# Editing a nanobody against a Gp49-like protein

The site on this phage-derived Gp49-like protein from Bacteroidota poses a problem of mixed chemistry. Helices and neighboring strands present hydrophobic side chains, with charged and amide groups close by. A binder has to cover the greasy surface without stranding those polar groups away from water. The binder here is a 124-residue nanobody (VHH).

Target sequence: MKREIIAYKGYFKEFFENLDAGTQDKILYVLMLLQTQDRIPLKFMRLIEEGLYELRIEYQSNIYRIFFCFDEGRIVILFNGFQKKTEKHQRKKLIKQRY

Starting nanobody: QVQLVESGGGLVQAGGSLTLSCVASGRLNSNYTMGWFRQAPGKEREFVAAILKALGVTNYADSVKGRFTISRDDAKNTVYLQMNSLKPEETAVYYCAARDGLGRLRRAPQADYWGQGTQVTVSS

Predicted structure:
Amino acid sequence: MKREIIAYKGYFKEFFENLDAGTQDKILYVLMLLQTQDRIPLKFMRLIEEGLYELRIEYQSNIYRIFFCFDEGRIVILFNGFQKKTEKHQRKKLIKQRY
Amino acid sequence: QVQLVESGGGLVQAGGSLTLSCVASGRLNSNYTMGWFRQAPGKEREFVAAILKALGVTNYADSVKGRFTISRDDAKNTVYLQMNSLKPEETAVYYCAARDGLGRLRRAPQADYWGQGTQVTVSS
């Protein structure tokens, strides 16, 4: 294990627990890669702005976006998690919370 | 190399409450899932509840939702199962289980480690 992962408040929990089992397994697989790999494939991860990163997870025609930062070498999940149809709302919430 | 030790079982009347504890010792990664299964006489082990340590995600069997609560104390490597409004059909041996690493724990084959079990008896 290379990096510890924690979640900010209850946002990830609320999002995650309402997903089906297959989607949950896919998300945990990508988080495991983020936690354990020295090099994370760029298809899963991009820099949004200074200090803010996005994991992009595709599963069964849906796109899930998980936003995180690094804090003292730990991965801090900030909020989640878009299905394709709700992507616009989540990006707006992120921008407002930061400012 | 991981040992799980359950405690808190006992006899309780229907409608009552019990809290089970499971202490993990040995070498676990910082991210793992712990949970509870139960086995009534003559039946297969069935999933009760689990918590994914790193993310605080919980999962419950439908039959216990709203009545049971799983929680953790990371400083003590301990998981608790608060069981309220207990029913006679919940009489069983309750086993603590753990899965090392990020992954769901919902079916018995997914567990890497098992405790010895603690008896819960709910009288009518």

Every structure and binding outcome here is computed, with no experimental measurement behind it. Numbering runs sequentially along each chain and follows no antibody scheme. Edits always refer to the binder, and each mutant is made from and compared with the parent, the best design so far.

At the start, the binder's CDR1 reaches target Gln35 through Asn31. In CDR2, Leu55 and Val57 lie against target Phe12, while Thr58 hydrogen-bonds to target Lys13 and Glu17. In CDR3, Leu102 covers target Leu31 and Met32, and Arg104 forms a salt bridge with target Asp25.

## L55N/T58I

The prediction for L55N/T58I is that binding is sharply down. No reliable pose emerges, so only the old contacts offer clues. These CDR2 edits put an amide where leucine meets target Phe12, and remove the hydroxyl from a residue bonded to target Lys13 and Glu17. Either mismatch could be responsible.

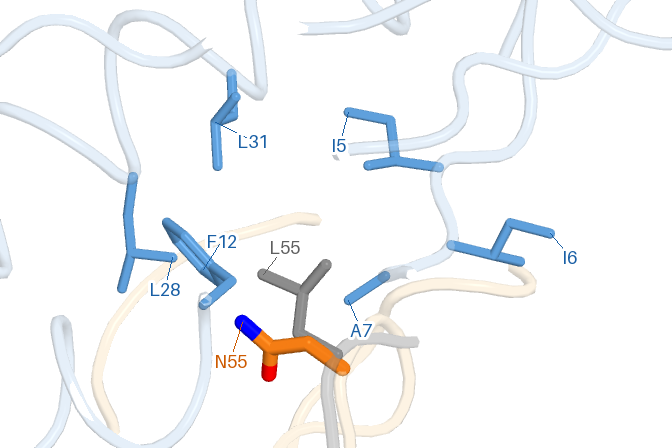
L55N is shown near target Ile5, Phe12 and Leu31, with the old side chain gray, the new one orange and target residues blue. Dashes in these pictures mark polar contacts in a single prediction; the text counts only contacts that most of the models share.

## L52V/A54I

Following L52V/A54I, the binder is predicted to bind far less tightly. In the parent's CDR2, Leu52 grazes target Leu28, and Ala54 skims the target strand from Ile5 to Ala7. The mutant has no trustworthy pose, but a branched isoleucine may be too bulky beside that strand.

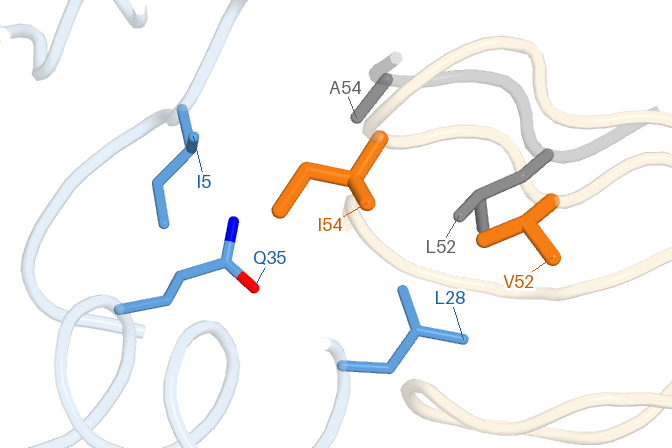
L52V and A54I are shown with target Ile5, Leu28 and Gln35.

## L52M/A54I

Carrying L52M/A54I, the binder forms a weaker modelled interaction than the parent. Met52 settles against target Leu28, but Ile54 still only brushes the strand. Binder Asn31 and Val57 lose their packing on target Gln35 and Phe12, and Thr58 loses its bond to target Lys13. A54I is common to both losing pairs, which makes it suspect without isolating it.

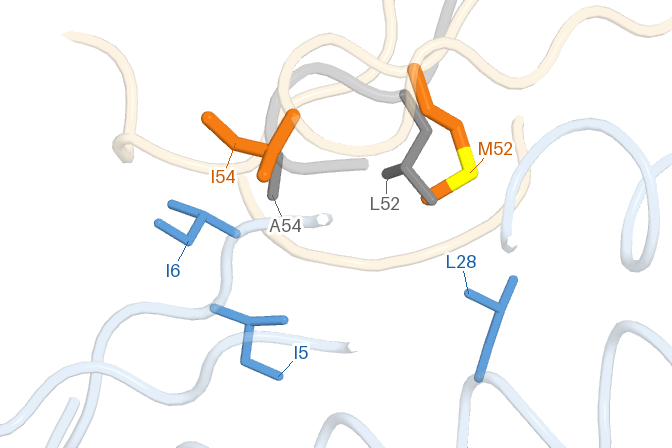
L52M and A54I are shown with target Ile5, Ile6 and Leu28.

## L55F/L102A

Predicted affinity after L55F/L102A decreases steeply, and the complex cannot be placed with confidence. Alanine is probably too short to cover target Leu31 and Met32 as Leu102 does, and a rigid ring at 55 may fit poorly beside target Phe12.

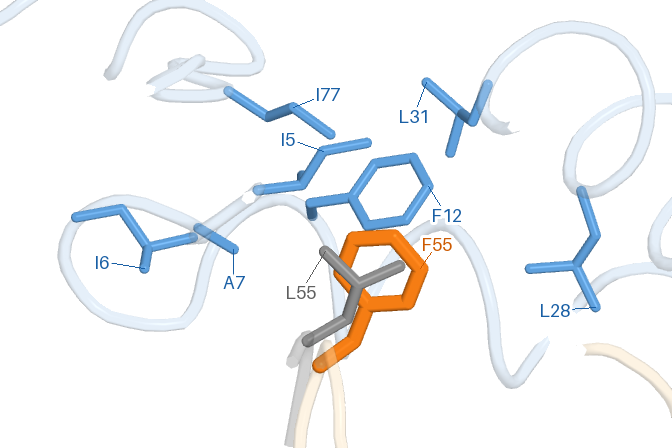
L55F is shown among target residues including Ile5, Phe12, Leu31 and Ile77.

## S30W/N31Y/G56K/T58R

For S30W/N31Y/G56K/T58R, computed binding is much weaker than the parent's. With no dependable pose, any explanation is tentative. CDR1 takes on aromatic bulk and gives up the amide that bonds to target Gln35. CDR2 gains positive charges near target Lys13, which could repel them despite the neighboring Glu17.

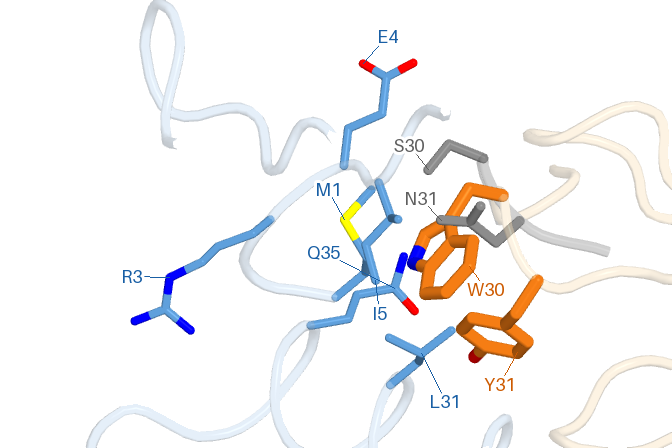
S30W and N31Y, with the mutant laid onto the parent's pose, are shown near target Met1, Glu4 and Gln35.

## G56D/G103L

The binder bearing G56D/G103L is expected to stick better than the parent. Gly56 in CDR2 only skims target Lys13 and Glu17, whereas Asp56 hydrogen-bonds to Lys13 through its backbone. An acid may also suit the lysine's charge. Leu103 in CDR3, like the glycine it replaces, just grazes target Leu28. Binder Asn31 and Leu102 lose packing on target Gln35 and Met32, respectively. Neither edit can take sole credit, and both carry forward in the new parent.

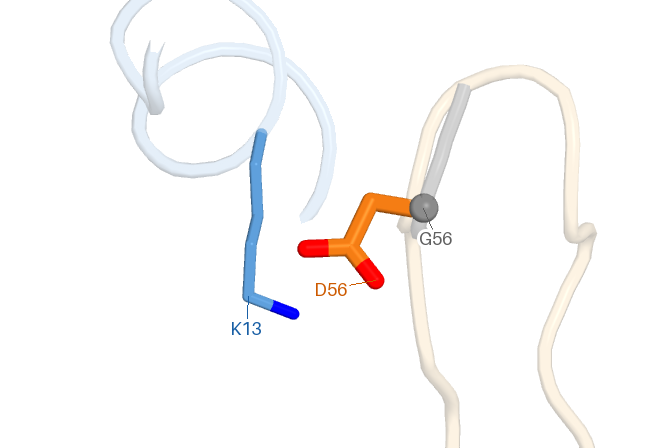
G56D is shown beside target Lys13.

## L52V/V57T/L102I/R104Q

The predicted call for L52V/V57T/L102I/R104Q is that binding is down. Val52 retreats from target Leu28, and Ile102 trades target Leu31 for Met32 and Gln35. Gln104 bonds to target Gln24 but gives up the salt bridge to Asp25. Binder Leu103 and Arg106 gain contacts, while Thr58 releases target Lys13. Thr57 keeps valine's contacts but brings a hydroxyl to target Phe12 and Phe16, one plausible cost among several.

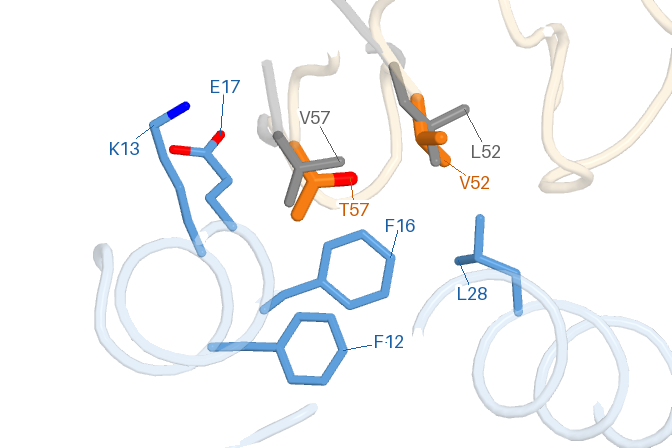
V57T and L52V are shown with target Phe12, Lys13, Phe16 and Leu28.

## D100N/G101T

With D100N/G101T, the binder is predicted to hold the target less tightly. Neither CDR3 position has a steady contact in the parent, and afterward only Thr101 brushes target Met32. CDR1 gains hydrogen bonds to target Glu4 and the Ile5 backbone, but binder Val57 leaves target Phe12 and Thr58 leaves target Lys13. These distant changes suggest that an altered loop shifts the whole binder.

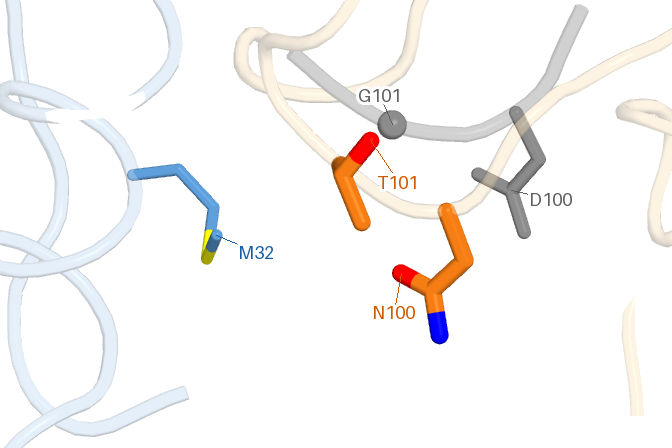
D100N and G101T are shown near target Met32.

## L102I/R104G/P109E/Q110E

Carrying L102I/R104G/P109E/Q110E, the binder forms a modelled interaction that roughly matches the parent's. Ile102 keeps target Ile5 and Leu31 and adds Met32. Gly104 gives up arginine's packing and salt bridge, but binder Arg106 moves onto target Ala21 and Gln24, and Leu103 onto target Met32, apparently compensating. Thr58 loses target Lys13, and the new CDR3 glutamates make no steady contact. The parent stays.

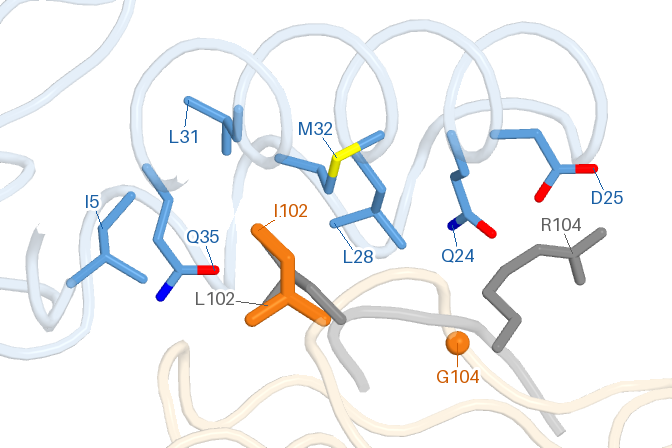
L102I and R104G are shown with target Gln24, Asp25, Leu31 and Met32.

## L28V/L52V/L102I/R104G

After L28V/L52V/L102I/R104G, predicted affinity increases, and all four edits carry forward. CDR3 rearranges as in the previous mutant, and Thr58 again loses target Lys13. In this new parent, binder Arg106 also forms a salt bridge with target Asp25, taking over from Arg104.

The two mutants differ in having L28V/L52V or P109E/Q110E. Binder Val28 in CDR1 makes no steady contact and Val52 only grazes target Leu28, so their contacts do not explain the advantage.

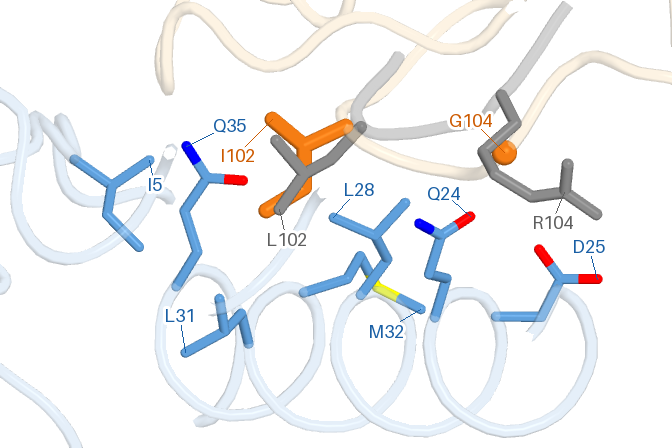
L102I and R104G are shown against target Ile5, Asp25, Leu28, Leu31 and Met32.

## L55K/N59H/I102V/R106Q

Modelled binding of L55K/N59H/I102V/R106Q is far weaker than the parent's, with no credible pose. Lys55 brings a charge to hydrophobic target Ile5 and Phe12, Val102 shortens a packing side chain, and Gln106 cannot form a salt bridge with target Asp25. His59 alters a marginal CDR2 contact with target Phe16 and Gln24. The costs cannot be separated.

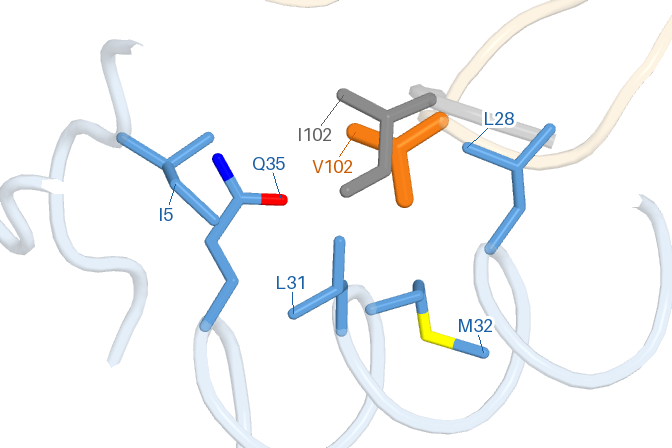
I102V, with the mutant laid onto the parent's pose, is shown near target Ile5, Leu31 and Met32.

## N31Y/V52F/L55F/R106F

The binder bearing N31Y/V52F/L55F/R106F is expected to stick much worse than the parent, and its placement is uncertain. Aromatics replace the polar partners of target Gln35, Gln24 and Asp25, and add bulk near target Leu28 and Phe12. Crowding and lost polar bonds are both plausible causes.

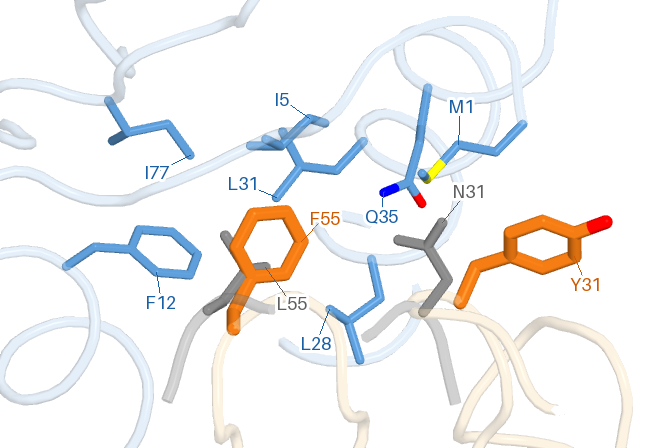
L55F and N31Y are shown with target Met1, Ile5, Phe12 and Gln35.

## V57M/N59T

For V57M/N59T, the prediction is that binding is down. Met57 keeps target Phe12 and Phe16 but loses Lys13, while Thr59 now rests on Phe16. Binder Val52 gains packing on target Leu28, and Asp56 a salt bridge to target Lys13. However, binder Leu55 slips off target Phe12 and onto Ile6, suggesting that the gains come at the price of a less favorable seat for CDR2.

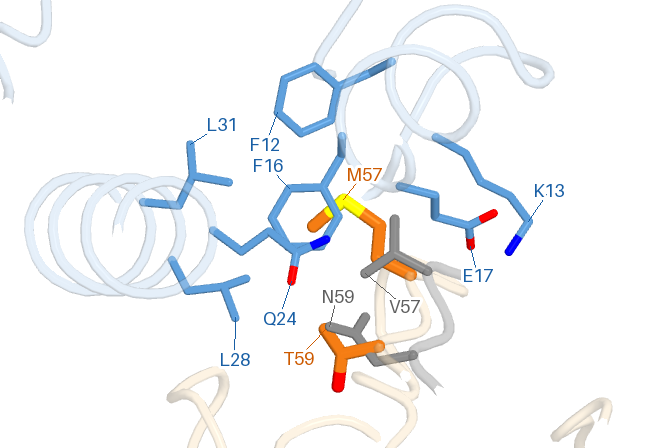
V57M and N59T are shown with target Phe12, Lys13, Phe16 and Gln24.

## L55F/I102T

Following L55F/I102T, the binder is predicted to bind much less tightly. Phe55 extends beyond target Ile5 and Phe12 to Ala7, Leu28 and Leu31, and binder Val52 also closes on target Leu28. Thr102 bonds to target Gln35 but abandons Ile5, Leu31 and Met32. That lost hydrophobic cover may outweigh the ring's reach, or the ring may itself be a strained fit.

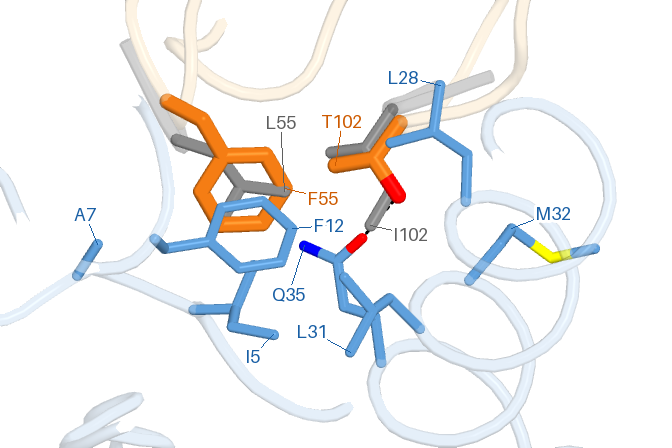
L55F and I102T are shown with target Ile5, Phe12, Leu31, Met32 and Gln35.

## A54G/L55G/D56Y/V57M

Carrying A54G/L55G/D56Y/V57M, the binder forms a far weaker computed interaction, without a convincing pose. The glycines remove the leucine that covers target Ile5 and Phe12 and probably loosen CDR2. Tyr56 replaces the acid near target Lys13, and Met57 repeats an edit from an earlier losing pair.

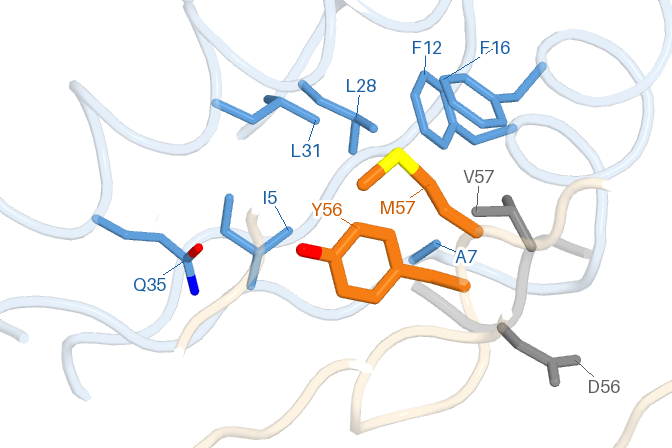
D56Y and V57M are shown with target residues including Ile5, Phe12 and Phe16.

## G101T/Q110E

Predicted affinity after G101T/Q110E increases, and both CDR3 edits carry forward. Thr101 gains only a light touch on target Met32, Glu110 has no steady contact, and binder Ile102 loses target Ile5, so the contacts do not explain the gain. Loop stiffness or overall charge might. G101T lost alongside D100N on an earlier parent, so its effect may depend on context.

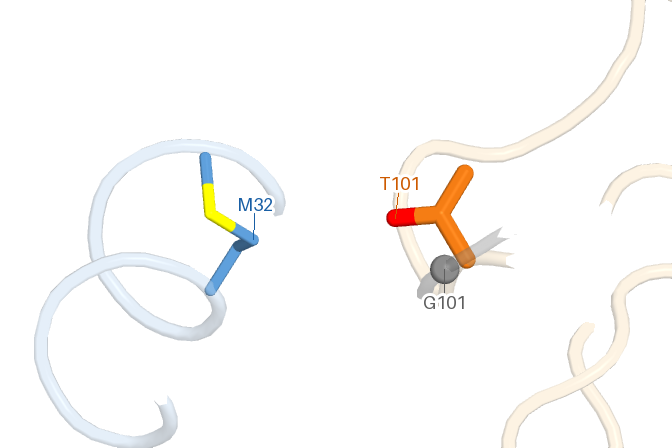
G101T is shown beside target Met32.

## S30D/N31Q/L55Y/I102V

For S30D/N31Q/L55Y/I102V, modelled binding is much weaker than the parent's. Asp30 makes no steady contact, while Gln31 keeps target Met1 and Gln35 and adds Glu4 and the Ile5 backbone. Tyr55 spreads over target Ala7, Leu28, Leu31 and Ile77 as well as Ile5 and Phe12, possibly burying its hydroxyl without a partner. Val102 keeps target Met32 but loses Leu31. As with L55F/I102T, a wider footprint at 55 accompanies poorer packing at 102.

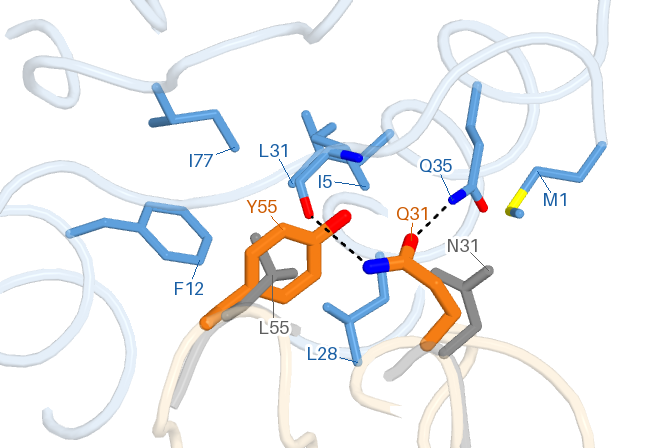
L55Y and N31Q are shown with target Met1, Ile5, Phe12, Gln35 and Ile77.

## The best design

The best design carries L28V/L52V/G56D/G101T/L102I/G103L/R104G/Q110E. It is predicted to bind far better than the starting nanobody, with a confidently modelled interface.

Final sequence: QVQLVESGGGLVQAGGSLTLSCVASGRVNSNYTMGWFRQAPGKEREFVAAIVKALDVTNYADSVKGRFTISRDDAKNTVYLQMNSLKPEETAVYYCAARDTILGLRRAPEADYWGQGTQVTVSS

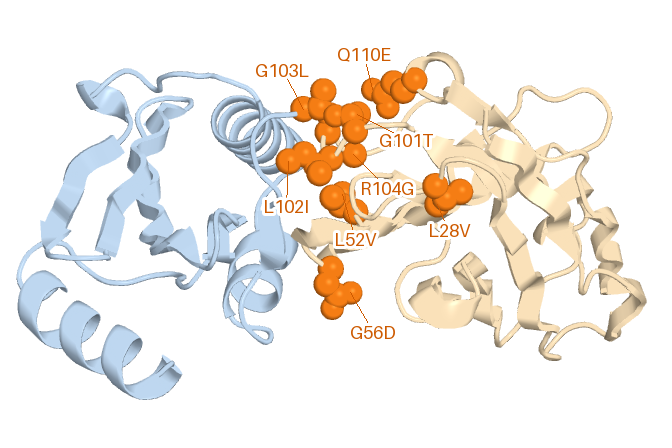
The whole final complex is shown with the target pale blue, the binder pale orange and side chains that differ from the start as orange spheres.

## What this target wants

The predictions favor aliphatic side chains over the target's hydrophobic surface. In CDR2, Leu55 covers target Ile5 and Phe12, and Val57 covers target Phe12, Lys13 and Phe16. In CDR3, Ile102 lies on target Leu31 and Met32, and Leu103 on target Tyr29 and Met32.

Around that core, they favor matched polar partners. Binder Asn31 offers an amide to target Gln35, Asp56 a backbone bond to target Lys13, and Thr58 hydroxyl and backbone bonds to target Glu17. A CDR3 arginine reaches target Asp25, from position 106 when 104 is glycine. The bond from Thr58 to target Lys13 appears dispensable.

The predictions disfavor mutants that replace Leu55, whether with an aromatic, a polar residue or glycine, and those with alanine, valine or threonine at 102. Isoleucine at 54 and threonine or methionine at 57 also appear only in losing mutants. These edits all come with others, and every smaller residue at 102 comes with a change at 55, so individual blame is uncertain. Overall, the predictions favor keeping the aliphatic core seated over adding contacts with larger side chains.